Mutations in a minibinder against BppU N-terminal domain-containing protein

The target was a bacterial BppU N-terminal domain-containing protein.

Target sequence: MTITEKQLGQARENSTNAVSVYSPGASTNTIIKTIVLCNTSGASATYRLFCDDNGTTYTEVTALAWDVVLPADSVVQIDGFITMNDATGNFAYRSSVANAITITLFGAEIT

Starting binder sequence: SDLELFYIFGLVYMESKGDVDAFVDEMLKYVSKERLIRVLKRLLKNLPPGFAKKRREFLEAVIKRLEQ

Co-folded model of the target and the binder:
Amino acid sequence: MTITEKQLGQARENSTNAVSVYSPGASTNTIIKTIVLCNTSGASATYRLFCDDNGTTYTEVTALAWDVVLPADSVVQIDGFITMNDATGNFAYRSSVANAITITLFGAEIT
Amino acid sequence: SDLELFYIFGLVYMESKGDVDAFVDEMLKYVSKERLIRVLKRLLKNLPPGFAKKRREFLEAVIKRLEQ
Repeated sequence: MTITEKQLGQARENSTNAVSVYSPGASTNTIIKTIVLCNTSGASATYRLFCDDNGTTYTEVTALAWDVVLPADSVVQIDGFITMNDATGNFAYRSSVANAITITLFGAEIT
Repeated sequence: SDLELFYIFGLVYMESKGDVDAFVDEMLKYVSKERLIRVLKRLLKNLPPGFAKKRREFLEAVIKRLEQ
């Protein structure tokens, strides 16, 4: 058993569409320990977070957070319990304002 | 250590597939009932409102099962 603690993914999306930030590698058990969302835009925005265990469905069905307000120039840190073990699964986010919110994921990959 | 417990927690959670009894039975092999309750309550307290509703509901069910 090998445990690798690392930054799992990072994105600052230039759209208001949901995009994948992280997908596990083959034969990888992932624990997302920390999610950091930073609004760098100077304008209020909302975010959505999704975890689809085995696909790319970014709707209310897979939502971890839905239209949560993140004020201008603000940061939120979520120390969550998010587990993933399927290479077809995706952790995704979207911002209501393009180029507004940087998301960074920290955690461990267990192989 | 707390780090090792966190990884065991994640692996058992994924293995249990939402079965509260399976999760509790397996976790109690690694940690005392009292410590498990404290760790789970702290985890739930630190989650933002509305975040990860299904995972939150599972953890709440585990605590309820442990506190019988």

All structures and binding effects described here were inferred by computation, and none was observed in an experiment.

1. The first variant changed L to Y at position 11, in the binder's first helix. The starting design had no reliably modelled position on the target, so L11 had no contacts to go by. The variant ranked about the same and was just as uncertainly placed. A larger, aromatic side chain here was not enough on its own, and the starting design remained the current lead.

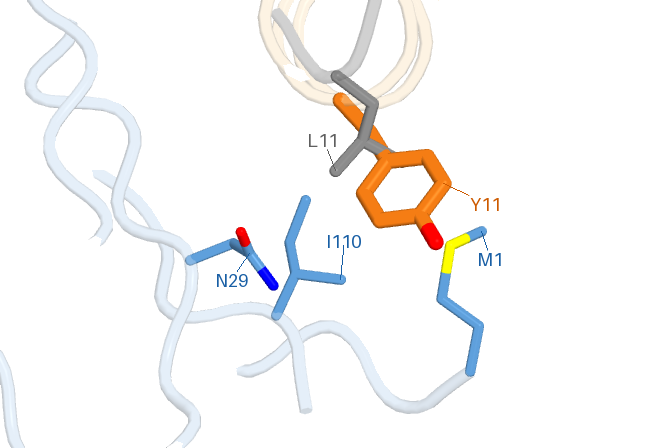
L to Y at binder position 11, with the old side chain in gray, the new one in orange and target M1, N29 and I110 in blue. These views use one predicted model apiece and draw its polar contacts as dashes; the text goes by what most predictions agree on, which may be fewer bonds.

2. Three mutations came together: L to K at position 11 and M to L at position 14, both in the first helix, and A to L at position 22 in the second. None of the old residues had dependable contacts. This combination ranked worse and was dropped. Its placement was also unresolved, so neither the added charge nor either new leucine could be singled out.

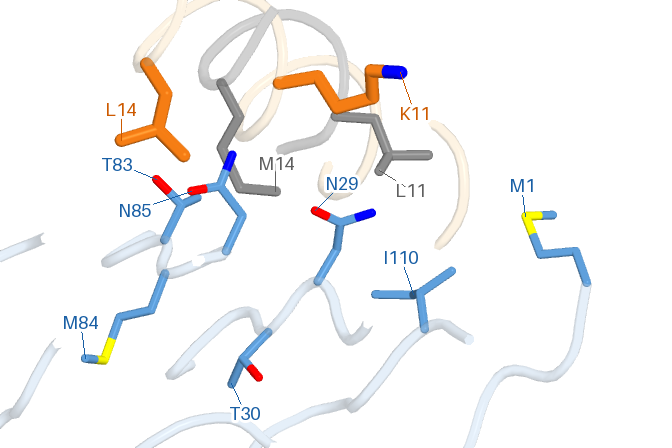
M to L at binder position 14 and L to K at position 11, with target M1, N29, T30, T83, M84, N85 and I110.

3. F to R at position 9 replaced an aromatic ring in the first helix, with no established target partner, by a long, positively charged side chain. The variant was predicted to bind more weakly than the starting design, which was kept. Neither had a trustworthy binding mode, so contacts could not explain the difference.

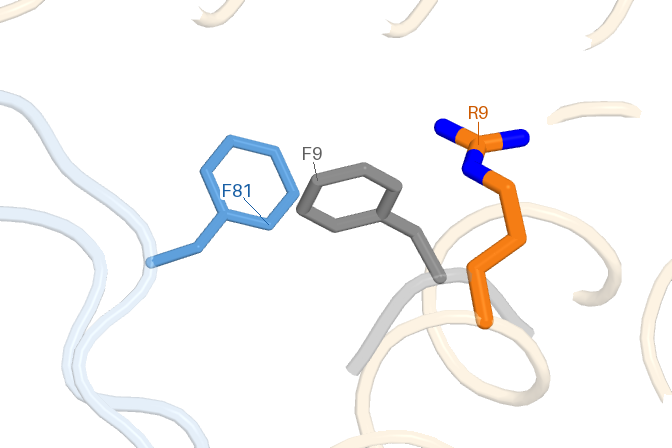
F to R at binder position 9, with target F81.

4. The next variant combined L to Y at position 11, P to Y at position 48 in the loop after the third helix, and R to M at position 55 in the fourth helix. The old residues again had no assignable contacts. It ranked better and became the current lead, carrying all three mutations forward.

The binder now had a defined place on the target. Its Y11 lay against target M1, N29 and I110, and its M55 against target F81. Binder Y48 rested on target V76 and I78 and made a backbone-to-backbone hydrogen bond with D79. These largely nonpolar partners plausibly suited rings and methionine, and removing proline may have freed the loop's backbone. Y11 alone had made no difference, so at least one of the other mutations was needed, but their shares could not be separated.

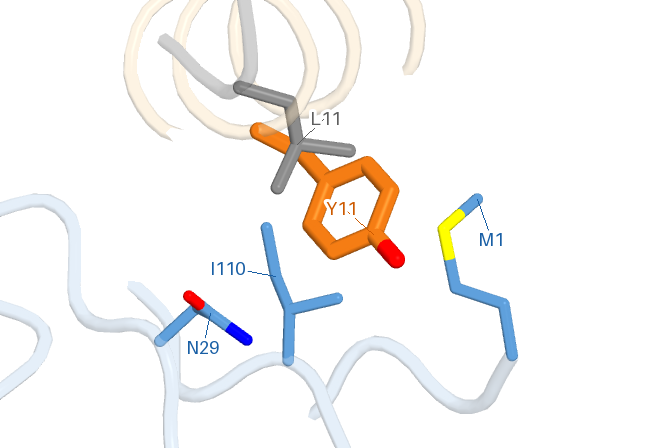
L to Y at binder position 11, with target M1, N29 and I110.

5. Y to R at position 11 exchanged the ring that covered target M1, N29 and I110 for a charged group. The variant ranked far worse and was not kept. The binder no longer settled reliably on the target. Arginine probably made a poor substitute for a flat ring against methionine and isoleucine, with no acidic partner among those contacts. Tyrosine had been insufficient alone, yet it appeared important once the rest of the interface had formed.

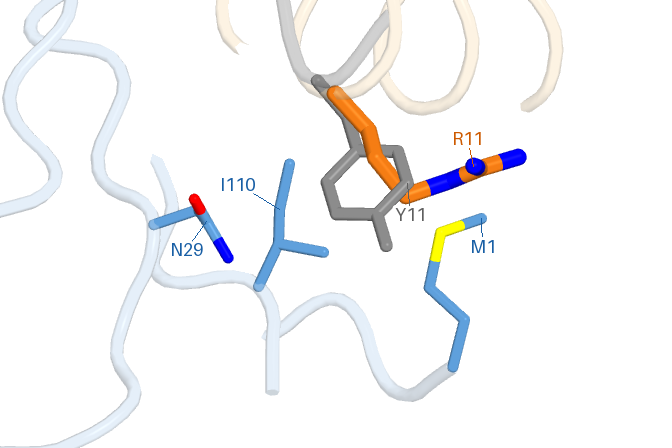
Y to R at binder position 11, laid onto the earlier design's pose, with target M1, N29 and I110.

6. This variant made L to Y at position 43 in the third helix, Y to F at position 48 and M to R at position 55. Binder L43 and M55 both touched target F81, while Y48 lay on target V76 and I78 and bonded to the D79 backbone. Predicted binding was far weaker, and the current lead stood. No clear binding mode survived. Extra bulk and a charge beside target F81 could have disrupted that nonpolar contact, although no single mutation was isolated.

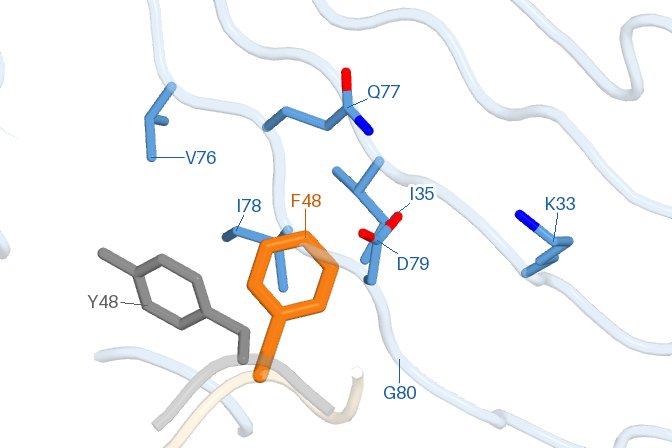
Y to F at binder position 48, laid onto the earlier design's pose, with target K33, I35, V76, Q77, I78, D79 and G80.

7. Y to P at position 7 altered a first-helix residue that spread across target I3, E5, I31, K33, G107 and A108. The variant fell far down the ranking and was discarded. Its position on the target became uncertain. Proline removes the broad ring and also lacks the backbone NH that a helix uses for hydrogen bonding, so lost packing and a distorted helix were both plausible causes.

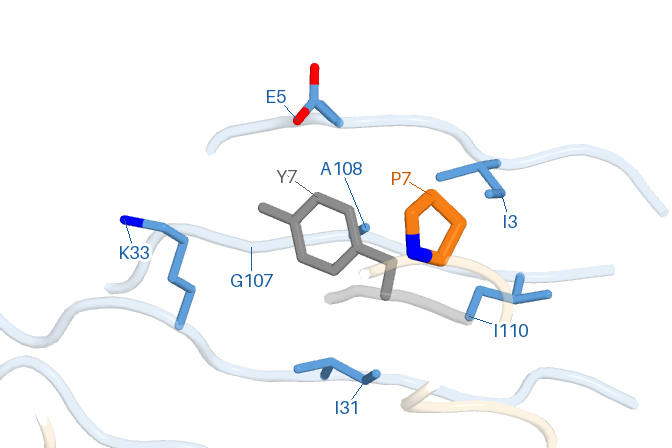
Y to P at binder position 7, laid onto the earlier design's pose, with target I3, E5, I31, K33, G107, A108 and I110.

8. L to F at position 3 and G to Y at position 10, both in the first helix, were paired with Y to H at position 48. Binder L3 leaned on target E5 and K33, G10 only grazed target I31, F81 and T83, and Y48 held its contacts with target V76, I78 and D79. The set ranked far worse and was not adopted. It left no dependable model of the complex. Glycine may have let the helix approach where tyrosine could not fit, but the larger F3 or more polar H48 could also have contributed.

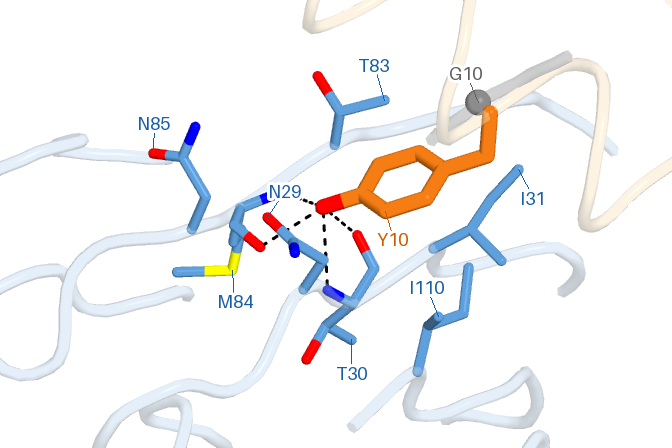
G to Y at binder position 10, with target N29, T30, I31, T83, M84, N85 and I110.

9. F to Y at position 51 added a hydroxyl to a loop residue nestled among target I35, L64, I78, G80 and I82. The variant was predicted to bind more weakly, so F51 stayed. The binder could no longer be placed with confidence. In such a hydrophobic pocket, the hydroxyl probably lacked room or gave up its water without finding a hydrogen-bond partner.

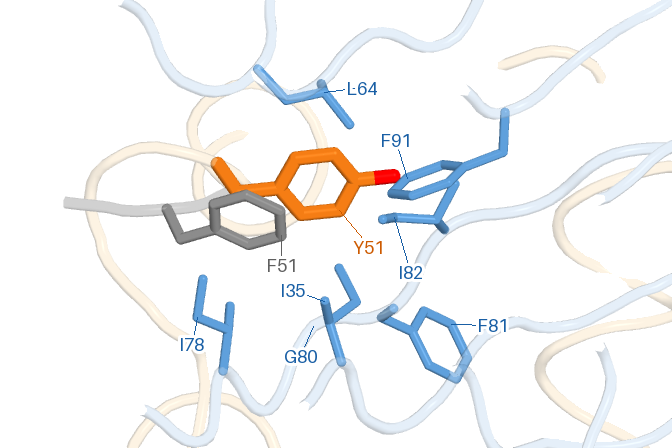
F to Y at binder position 51, laid onto the earlier design's pose, with target I35, L64, I78, G80, F81, I82 and F91.

10. Y to W at position 13 enlarged a first-helix ring that rested on target T83. It ranked far worse than the current lead and was set aside. The modelled binding mode was lost. The wider indole may have fitted badly against the target or within the binder, though the modest original contact did not explain so large an effect.

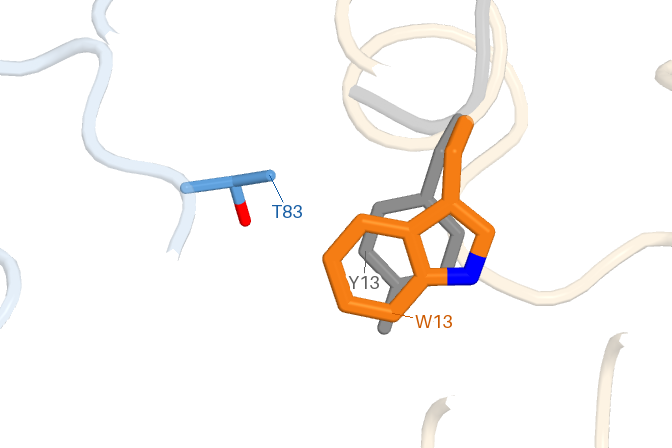
Y to W at binder position 13, with target T83.

11. F to V at position 23 shrank a second-helix residue that made no consistent contact with the target. This variant was predicted to bind far more tightly and became the current lead. V23 did not engage the target either, so direct contacts offered no explanation. The smaller side chain may have let the binder's helices pack in a way that presented the binding face better.

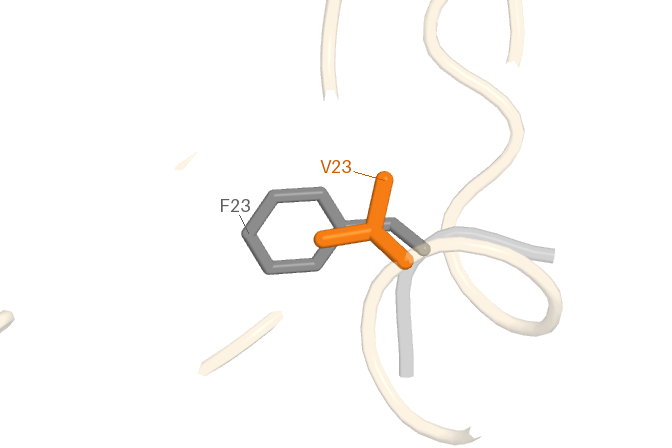
F to V at binder position 23, with no target residue close enough to be drawn.

12. Y to F at position 48, this time alone, removed the hydroxyl from the ring that lay on target V76 and I78, beside the backbone bond to D79. The ranking was essentially unchanged, and the current lead kept Y48. F48 preserved both the packing and the hydrogen bond, suggesting that the hydroxyl was dispensable. This also made positions 43 and 55 the likelier sources of the loss in variant 6, although that variant lacked V23.

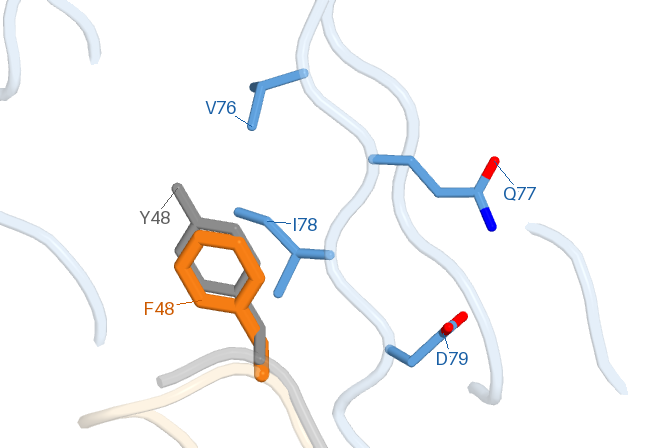
Y to F at binder position 48, with target V76, Q77, I78 and D79.

13. F to A at position 6 cut back a first-helix ring that only brushed target I31 and F81. The variant ranked better and took over as the current lead. Despite its size, A6 packed against target F81, and binder A52 gained a contact with target G80. The ring had perhaps been holding the surfaces apart, whereas a helix-friendly methyl group let them close.

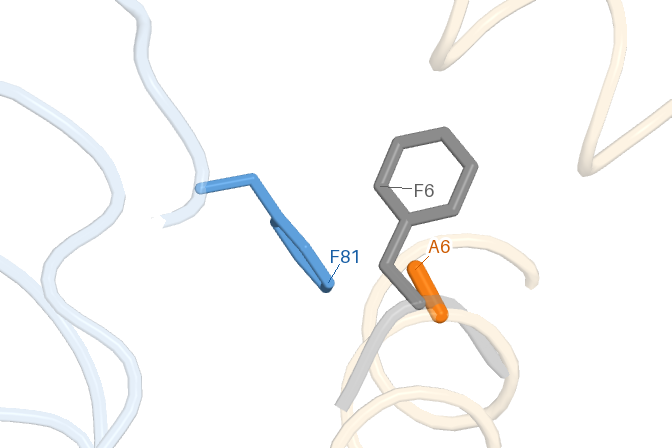
F to A at binder position 6, with target F81.

14. Three first-helix mutations followed: L to F at position 3, E to S at position 4 and Y to R at position 13. Binder L3 touched target K33, E4 made glancing contact with target I3, and Y13 sat on target T83. Together they were predicted to bind far more weakly and were not carried forward.

F3 lost steady contact with the target, while S4 still only skimmed target I3. Binder R13 hydrogen-bonded to target T83 and binder Y7 gained target F81, but binder M14 lost target M84. The helix seemed to have shifted, and the new contacts apparently did not make up for the lost packing. The cost could not be assigned to one mutation.

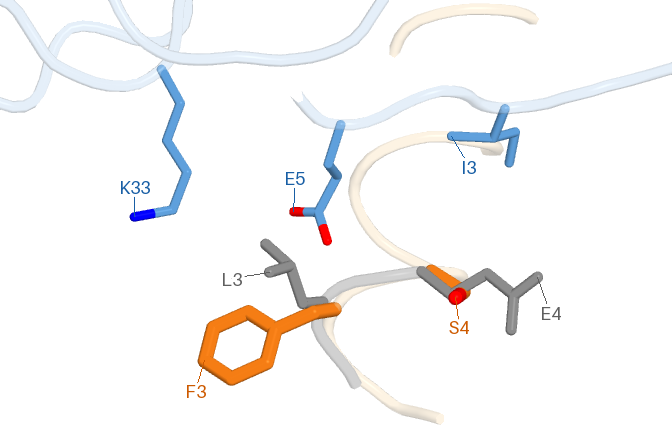
L to F at binder position 3 and E to S at position 4, with target I3, E5 and K33.

15. Y to L at position 48 put a branched aliphatic side chain in place of the ring on target V76 and I78, next to the backbone bond with D79. It ranked worse, leaving the current lead in place. L48 kept target I78 and the hydrogen bond but no longer reached V76, and binder A52 lost target G80. Since phenylalanine had been tolerated, the position seemed to need the reach of a large nonpolar ring.

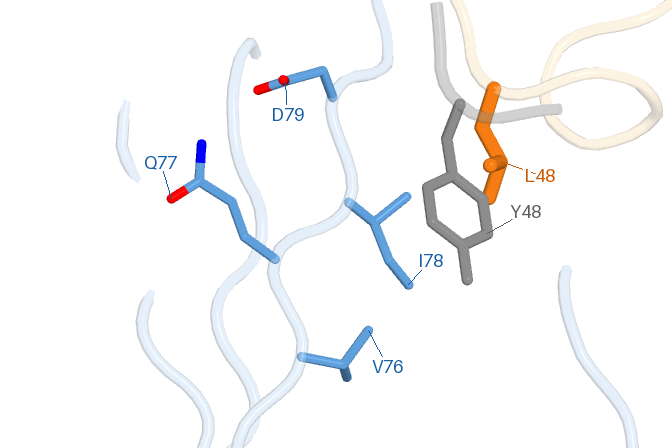
Y to L at binder position 48, with target V76, Q77, I78 and D79.

16. I to P at position 8 changed a first-helix residue that lay against target M1. Predicted binding weakened, and I8 was retained. P8 touched target I3 instead, and neighbouring binder Y7 lost its contact with target K33. Proline probably bent or loosened the helix enough to displace that tyrosine.

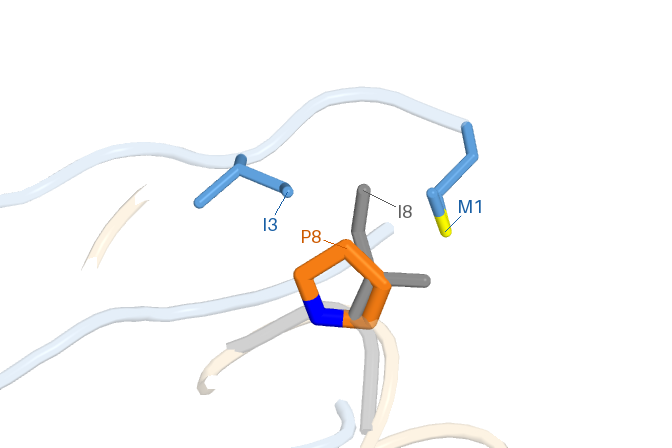
I to P at binder position 8, with target M1 and I3.

17. This variant combined Y to L at position 11, M to R at position 14 and L to D at position 43. Binder Y11 covered target M1, N29 and I110, M14 stretched along target N29, T83, M84 and N85, and L43 met target F81. The combination ranked far worse and was dropped. The binder had no credible placement left. Losing a ring while introducing charges at two packed positions was a plausible cause, but the individual effects remained unknown.

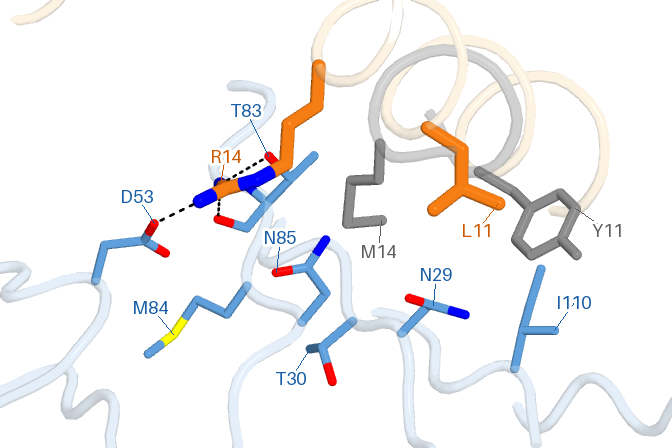
M to R at binder position 14 and Y to L at position 11, with target N29, T30, D53, T83, M84, N85 and I110.

The best design overall was variant 13, which ranked far better than the start and had a confidently predicted interface. It carried F to A at position 6, L to Y at position 11, F to V at position 23, P to Y at position 48 and R to M at position 55.

Final binder sequence: SDLELAYIFGYVYMESKGDVDAVVDEMLKYVSKERLIRVLKRLLKNLYPGFAKKMREFLEAVIKRLEQ

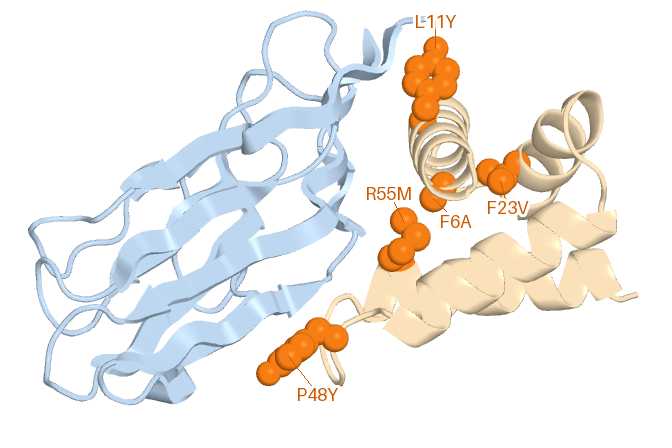
The whole final complex, with the target in pale blue, the binder in pale orange and the side chains that differ from the start as orange spheres.

Against this target, the predictions favored close, mostly nonpolar packing on a surface made largely of strands. In the binder's first helix, they favored Y7 across target I3, E5, I31, K33 and A108, and Y11 on target M1, N29 and I110, supported by binder L3, I8, Y13 and M14. In the loop, they favored F51 in the pocket of target I35, L49, L64, I78, G80 and I82. Position 48 did best with Y or F, spanning target V76 and I78 while the backbone bonded to D79. Target F81 was best served by the nonpolar A6, L43 and M55, though the last two were never varied alone. Smaller residues were preferred at position 6 and, away from the interface, at position 23.

The predictions argued against proline at binder positions 7 and 8, arginine at 11, tryptophan at 13, leucine at 48 and a hydroxyl on the ring at 51. Added bulk at 3, 10 or 43 and charge at 13, 14, 43 or 55 also looked unfavorable, but that evidence came only from combined mutations.